Nanobody design against Escherichia coli NleG

A leucine in a surface loop sits at the heart of this site on NleG, a non-LEE-encoded effector of Escherichia coli. The starting nanobody surrounds it with residues from its framework and all three of its binding loops, the CDRs. Every structure and binding outcome here is computed, and none comes from a laboratory measurement.

Target sequence, possibly a single domain of the protein: MLRNRILSALPGMGGRNSLQEKISECAFTVDIEKLQCPITLEQPEKGIFVKNSDGSDVCTLFDAAAFSRLTGEDLPHPLTREPITSSMIVSQEQCIYDQAKGNFVIK

Starting nanobody: QVQLQESGGGLVEAGGSLRLSCLGSGLLLSFPTMGWFRQAPGKEREFVASIMISSRFTNYADSVKGRFTISRDNAKNTVYLQMSSLKPEDTAVYYCAGVDSTFNKVWGQGTQVTVSS

Computed backbone of the complex, before any changes:
Amino acid sequence: MLRNRILSALPGMGGRNSLQEKISECAFTVDIEKLQCPITLEQPEKGIFVKNSDGSDVCTLFDAAAFSRLTGEDLPHPLTREPITSSMIVSQEQCIYDQAKGNFVIK
Amino acid sequence: QVQLQESGGGLVEAGGSLRLSCLGSGLLLSFPTMGWFRQAPGKEREFVASIMISSRFTNYADSVKGRFTISRDNAKNTVYLQMSSLKPEDTAVYYCAGVDSTFNKVWGQGTQVTVSS
Repeated sequence: MLRNRILSALPGMGGRNSLQEKISECAFTVDIEKLQCPITLEQPEKGIFVKNSDGSDVCTLFDAAAFSRLTGEDLPHPLTREPITSSMIVSQEQCIYDQAKGNFVIK
Repeated sequence: QVQLQESGGGLVEAGGSLRLSCLGSGLLLSFPTMGWFRQAPGKEREFVASIMISSRFTNYADSVKGRFTISRDNAKNTVYLQMSSLKPEDTAVYYCAGVDSTFNKVWGQGTQVTVSS
């Protein structure tokens, strides 16, 4: 119990709780064929869109459970190695497929 | 162009162990994620395990959790699958796969694993 108070006072520790809440809010049932999660190497049943960096308009589809475990281990974005922030996690409605980029982007 | 070669397959009794290896040629370290898939006769290819190359973050299919361990040796450009407590249901051709940053998958040739009862 006292260890959790000390850890929660460190910079960035509160962000993991915010990340888990955002993941739960933004996860959706995937119906997009031929797209695969970079972590699991397969099409997710429950997915989440994550911006490639905080300032990027480009989004990547991840398996929601795998991404949640990755953020719980405080690991960076799988493709860009940038820190993951809650503002990078976006809803399905905010994203659209861009054929020119071969990826999803923020509307 | 990276090519993947699996090895270590064979015949093993139920309850036994095998270690599969996947040797990459070329730019193996350019893949964000490597993994193992398997295909039993008459079934679709299914995910087994994956590992992120830089962080060693792993993910497993529920059917193999606690029995299989994926790992890597960066110096040897090799990914391993340690299989323990093998069951006849694990009988399949096992494929190594890598996914590049554009989500193109590169497959190995496959190695047969046969688990006898």

Residues are numbered sequentially along each chain, not by an antibody scheme. The leucine is the target's L41, part of a loop running from Q36 to E42. The site also takes in a helix bearing R69, L70 and E73, and a second loop bearing L75, P78, L79 and R81. All swaps are in the binder, and each variant is built from and compared with the best design so far, initially the starting nanobody.

Variant 1. Is T33P good or bad for binding? Prediction: bad, with weaker binding expected. The binder's T33, in CDR1, hydrogen-bonds to the backbone of the target's P38 and rests against P38 and L41. With proline there, the complex can no longer be modelled with confidence. Proline has neither a hydroxyl nor a backbone NH to donate a hydrogen bond, and it constrains the loop, so either change could account for the loss. T33 stays.

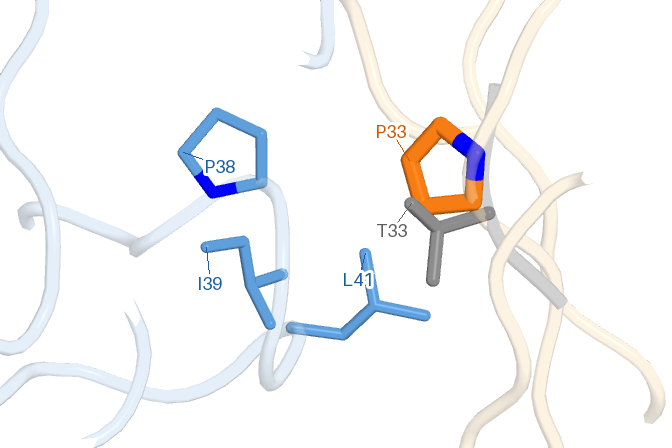
T33P beside the target's P38, I39 and L41, with the old side chain in gray, the new one in orange and target residues in blue. The close-ups each come from a single predicted structure, whose polar contacts are dashed; the text follows the consensus of the predictions, so the two can differ.

Variant 2. Is F57N+N59S worth making? Prediction: probably not, as binding is expected to fall. In the binder's CDR2, F57 lies across the target's I39, R69, L70, E73 and L75, while N59 hydrogen-bonds to R69. The variant has no reliable placement on the target. A small polar asparagine is probably a poor substitute for a ring on this largely nonpolar patch, and serine may be too short to reach R69. The two effects cannot be separated, and neither swap is kept.

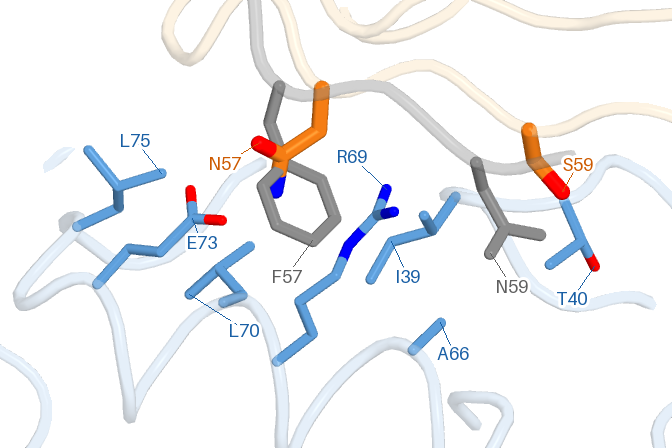
F57N+N59S near the target's I39, R69, L70, E73 and L75.

Variant 3. What is the binding verdict on V99M? Prediction: favorable, with stronger binding. The binder's V99, in CDR3, touches only the target's L41. Methionine keeps that contact and extends to Q36 and P38. Its longer, flexible, nonpolar side chain appears to cover a part of the target loop that valine cannot reach. As the only change, it earns the credit, and M99 joins the best design so far.

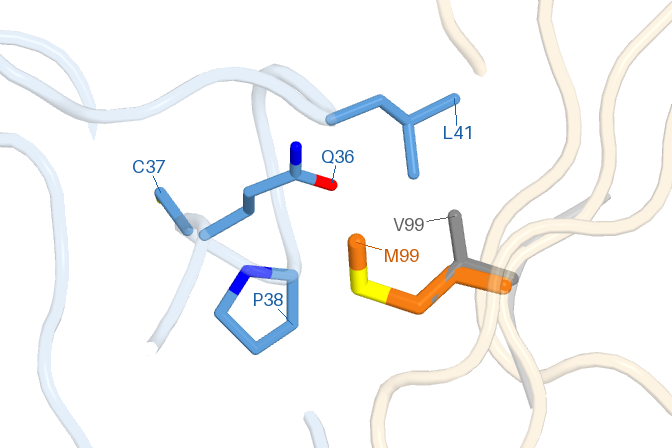
V99M beside the target's Q36, C37, P38 and L41.

Variant 4. Does S54R+F57I help or hurt binding? Prediction: it hurts. The binder's S54, in CDR2, hydrogen-bonds to the target's R81, so an arginine there would bring two positive charges together. Isoleucine at 57 remains hydrophobic but lacks the broad, flat face that phenylalanine presents to the target's I39, L70 and L75. The modelled complex is too uncertain to yield new contacts, so both explanations are inferences. The pair is dropped.

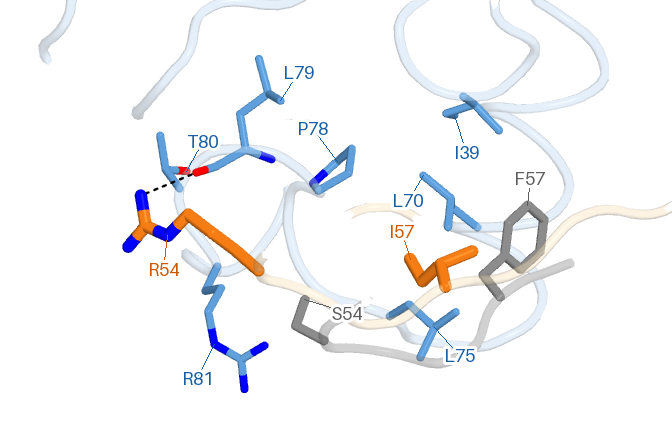
S54R+F57I with the target's I39, L70, L75, P78 and R81.

Variant 5. Would F57L+N59A pay off? Prediction: probably not, since binding is expected to fall sharply. Leucine is a common stand-in for phenylalanine, but it offers less surface to span the gap between the target's I39 and the helix. Alanine cannot make the side-chain hydrogen bond that the binder's N59 forms with the target's R69. No dependable binding arrangement emerges, and either loss could be responsible. F57 and N59 remain.

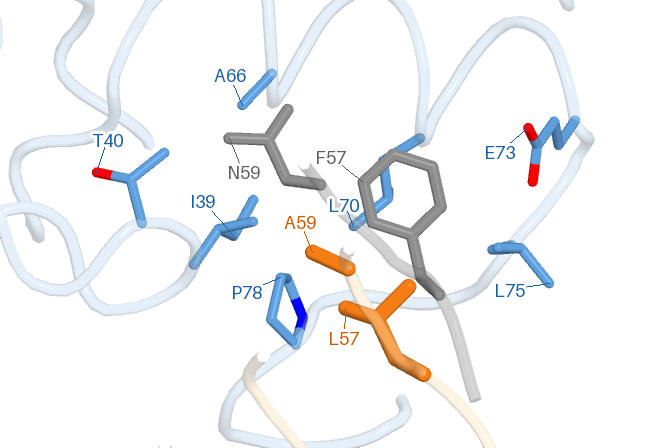
F57L+N59A near the target's I39, L70, E73 and L75.

Variant 6. What is the verdict on T33I+F57M? Prediction: unfavorable, with much weaker binding. The binder's T33 now lies against the target's P38, I39 and L41, still bonded to the P38 backbone. Isoleucine shares its branched shape but has no hydroxyl. Methionine at 57 is nonpolar, yet thin and flexible where the original ring is wide and rigid. The variant cannot be confidently placed, which suggests that hydrophobicity alone is not enough at one or both positions. Both swaps are discarded.

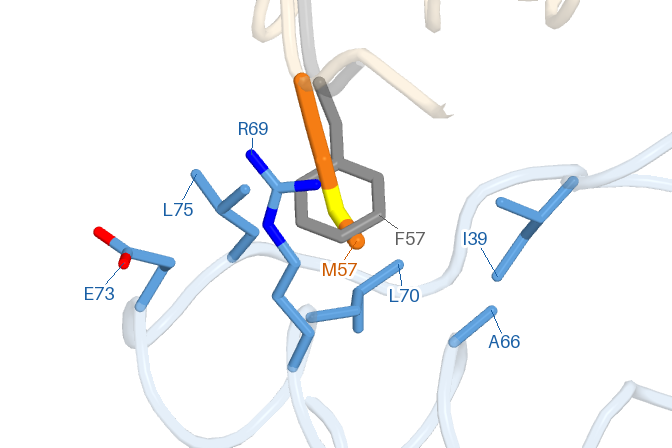
The F57M swap among the target's I39, A66, R69, L70, E73 and L75.

Variant 7. Is F103M+K105Q good or bad for binding? Prediction: neither, with binding about the same. In CDR3, the binder's F103 touches the target's P38, T60 and L79, and methionine retains only P38. The binder's K105 hydrogen-bonds to the target's Q36 and to the backbone of L41. Glutamine keeps the backbone bond and simply leans against Q36. Unless the swaps offset each other, neither the ring nor the positive charge seems essential. With no gain, the best design so far is unchanged.

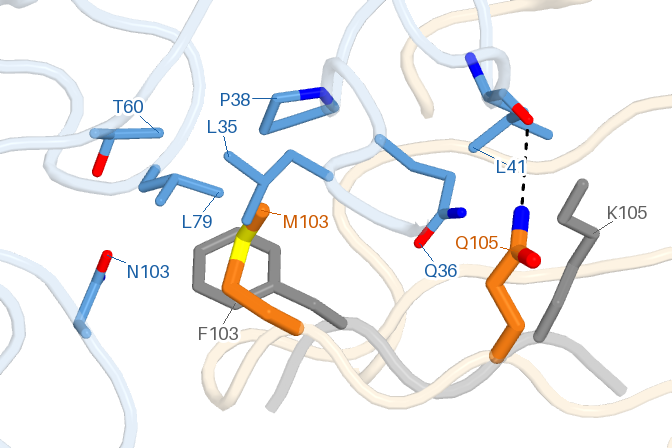
F103M+K105Q with the target's Q36, P38, L41, T60 and L79.

Variant 8. Is N59D+M99L worth making? Prediction: probably not, because weaker binding is expected. Aspartate at binder position 59 might seem a natural partner for the target's R69, but it gives up asparagine's hydrogen-bond donor and adds a negative charge near a helix that also carries E73. Leucine at 99 is shorter than methionine and may not reach across the target's Q36, P38 and L41. Without a trustworthy model of the complex, the fault cannot be assigned. Neither swap is carried forward.

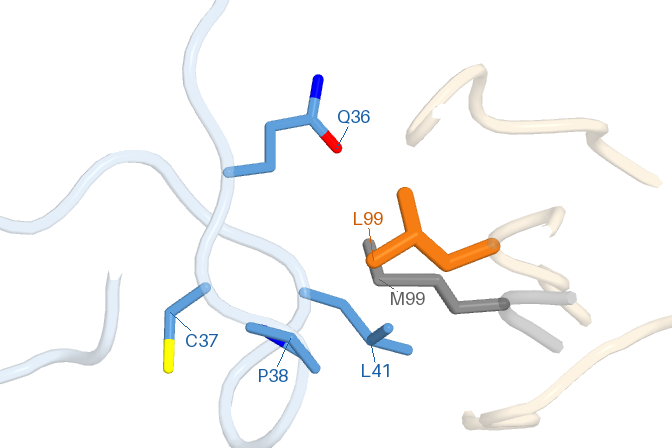
The M99L swap beside the target's Q36, C37, P38 and L41.

Variant 9. What is the binding verdict on F31L+F103L? Prediction: favorable, with tighter binding. Binder position 31, in CDR1, has no consistent target contact as either residue. Leucine at 103 keeps the target's P38 but lets go of T60 and L79, while the binder's S54 comes to rest against the target's R81. These contacts do not readily explain the gain, and neither swap is tested alone. As in variant 7, position 103 seems to manage without a ring. Both leucines enter the best design so far.

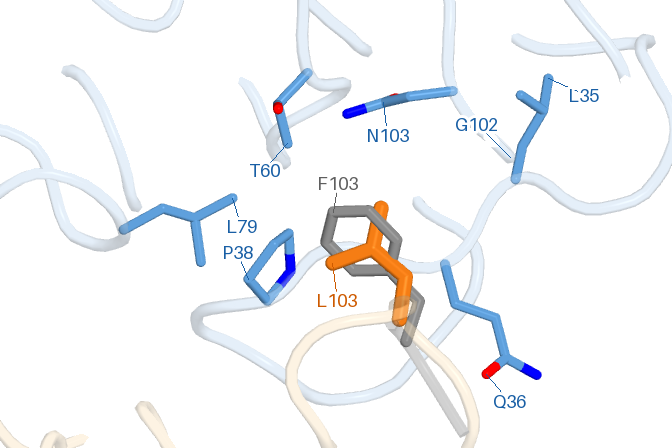
The F103L swap near the target's P38, T60, L79 and N103.

Variant 10. Is P32A+R56G good or bad for binding? Prediction: good, with a gain expected. The binder's P32, in CDR1, sits against the target's L79, whereas alanine only grazes P78 and L79. Position 56, in CDR2, makes no lasting contact before or after. The binder's K105 also loses its packing against the target's L41, so the contacts do not account for the improvement. Removing a proline and adding a glycine may let the loops settle more easily, though that is conjecture. Both swaps are kept.

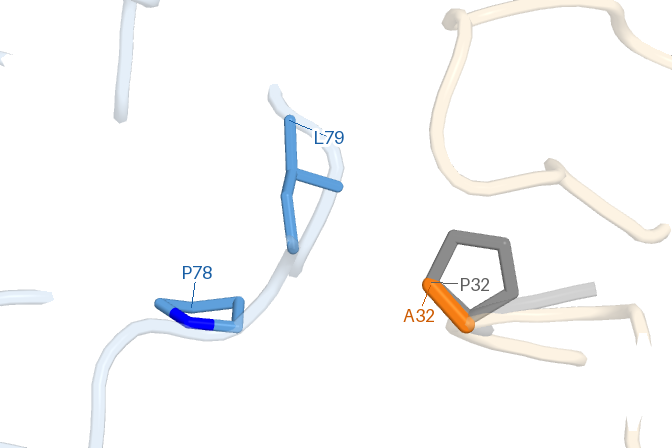
The P32A swap next to the target's P78 and L79.

Variant 11. Is there a case for T33I+F57K? Prediction: probably not, as a large drop in binding is expected. Isoleucine again removes the hydroxyl from binder position 33, which bonds to the backbone of the target's P38. Lysine at 57 could in principle pair with the target's E73, but it would also put a charge beside R69 and the nonpolar I39, L70 and L75. The resulting complex is too uncertain to inspect. T33 and F57 stay.

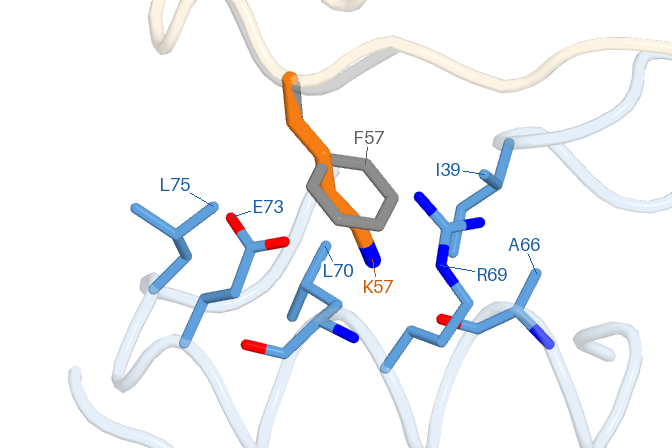
The F57K swap, overlaid on the earlier design's pose, with the target's I39, R69, L70, E73 and L75.

Variant 12. What is the verdict on G35S+L103I? Prediction: unfavorable, with far weaker binding. The binder's G35, in CDR1, just brushes the target's L41, and serine presses against it. The binder's L103, which by now meets the target's P38, L79 and N103, becomes an isoleucine that loses P38 and only skims T60, L79 and N103. New contacts from the binder's T33 to I39 and K105 to L41 do not make up the difference. Serine may crowd the target's leucine, or isoleucine's branch near the backbone may keep it off P38. The pair is dropped.

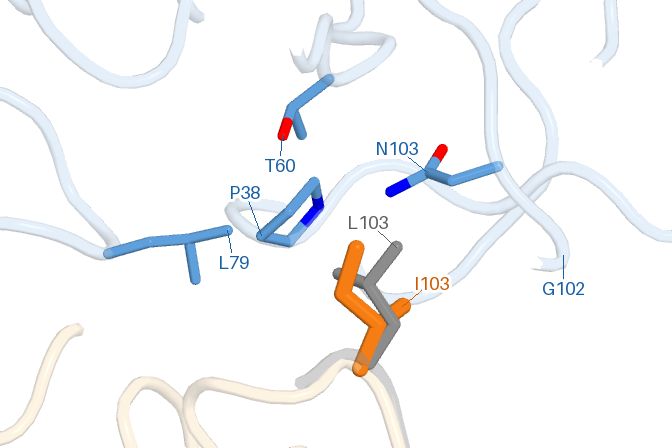
The L103I swap with the target's P38, T60, L79 and N103.

Variant 13. Does M34V+M52V help or hurt binding? Prediction: it helps. Binder position 34, in CDR1, makes only glancing contact with the target's L41 as either residue. Position 52, in CDR2, lies against the target's P78 both before and after. The unchanged contacts leave the gain unexplained. Compact valines may hold the loops more firmly than flexible methionines, but neither can be credited separately. Both become part of the best design so far.

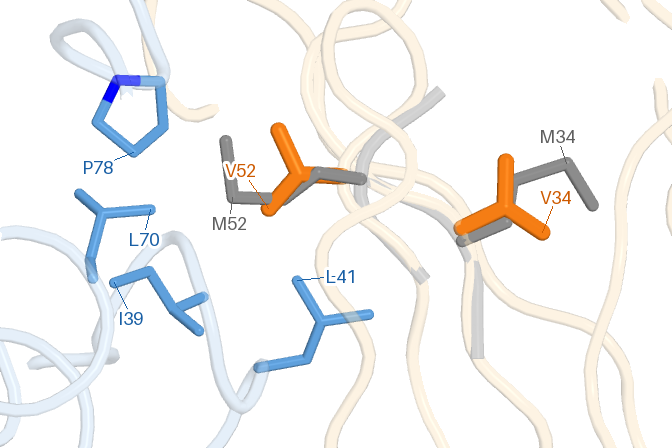
M34V+M52V near the target's I39, L41, L70 and P78.

Variant 14. Is L29I+T33R worth making? Prediction: probably not, with binding expected to weaken greatly. The binder's L29, in CDR1, hydrogen-bonds to the target's R81 through its backbone, which isoleucine could in principle do too. Arginine at 33 puts a long, charged side chain where a small threonine fits against the target's P38 and L41. No convincing complex is found. T33R looks the likelier cause on chemical grounds, although L29I is not cleared. Neither is kept.

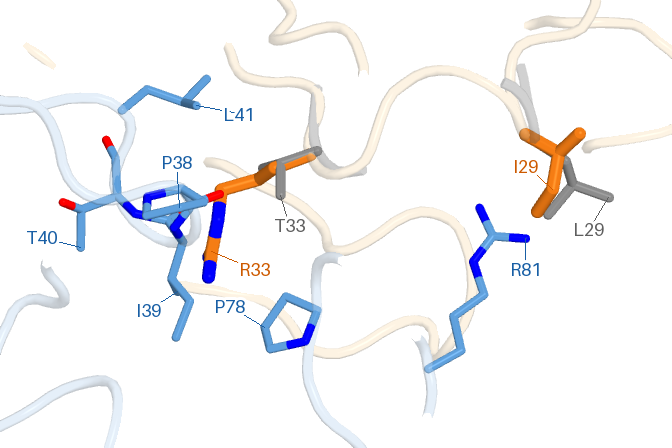
L29I+T33R, overlaid on the earlier design's pose, with the target's P38, I39, L41 and R81.

Variant 15. What is the binding verdict on G35R+S54T? Prediction: unfavorable, with a steep loss. The binder's G35 lies at the edge of the target's L41, where there is probably little room for arginine. Threonine adds a methyl group to the binder's S54, which rests against the target's R81. The variant's position on the target is uncertain. Together with variant 12, this hints that position 35 needs to stay tiny, but S54T may contribute too. Both swaps are discarded.

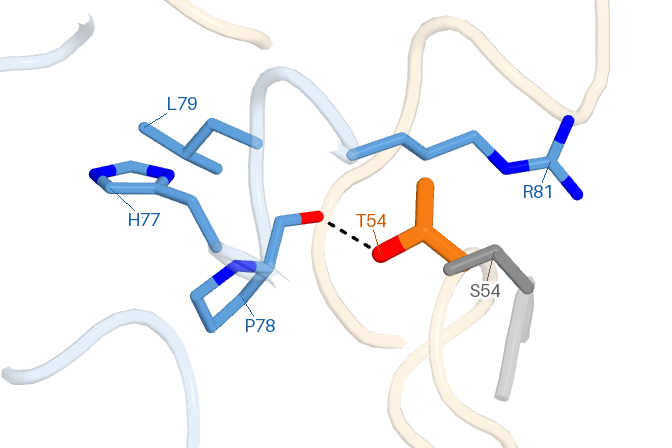
The S54T swap near the target's H77, P78, L79 and R81.

Variant 16. Is L31P+T33E good or bad for binding? Prediction: bad, by a wide margin. The binder's L31 lightly touches the target's R81, and proline could bend CDR1 out of shape. Glutamate at 33 cannot normally donate a hydrogen bond to the backbone of the target's P38, and it brings a charge up against L41. No reliable model shows which matters more, and the pair is dropped.

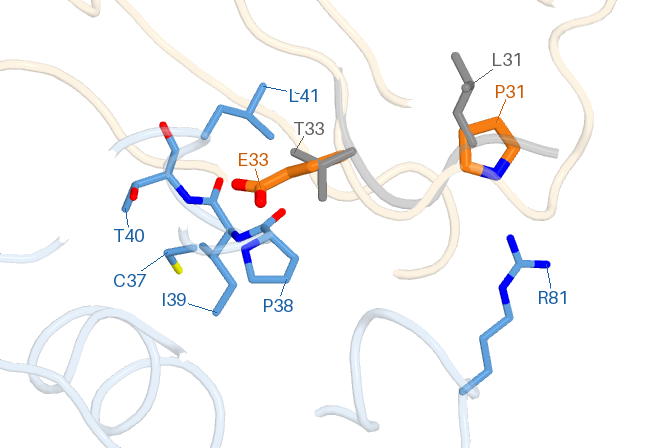
L31P+T33E, overlaid on the earlier design's pose, with the target's P38, I39, L41 and R81.

The best design overall is variant 13, which differs from the start by F31L+P32A+M34V+M52V+R56G+V99M+F103L. Its interface is modelled with confidence, and it is predicted to bind far better than the starting nanobody.

Final sequence: QVQLQESGGGLVEAGGSLRLSCLGSGLLLSLATVGWFRQAPGKEREFVASIVISSGFTNYADSVKGRFTISRDNAKNTVYLQMSSLKPEDTAVYYCAGMDSTLNKVWGQGTQVTVSS

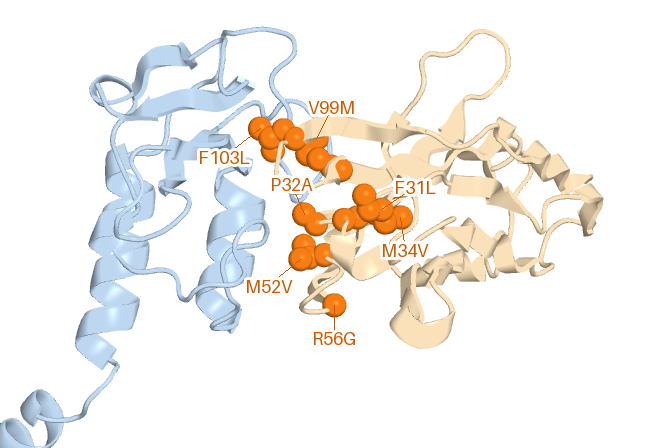
The whole final complex, with the target in pale blue, the binder in pale orange and the side chains that differ from the start as orange spheres.

The predictions favor a binder that wraps the target's P38 and L41 in nonpolar side chains while hydrogen-bonding to that loop's backbone. Methionine at binder position 99 is the one gain traced to a single swap. Leucine suits position 103, where a ring seems unnecessary. The small hydroxyl-bearing T33 bonds to the P38 backbone, and every variant replacing it is predicted to bind less well. The binder's S50 and K105 bond to the backbones of I39 and L41, with glutamine apparently tolerated at 105. The framework residues F37 and F47 cover the target's T40 to E42, though they and S50 are never varied.

Along the target's helix, the predictions favor keeping the aromatic F57 over the patch around L70 and L75, and the neutral, polar N59 beside R69. Small residues suit the binder's position 52, against the target's P78, and position 54, against R81. Changes to avoid are proline, charge or extra bulk at 33, any side chain at 35, and aliphatic or polar replacements for F57, with isoleucine at 103 also suspect. Apart from T33P, these warnings rest on paired swaps, so they are firmest where several different variants point the same way.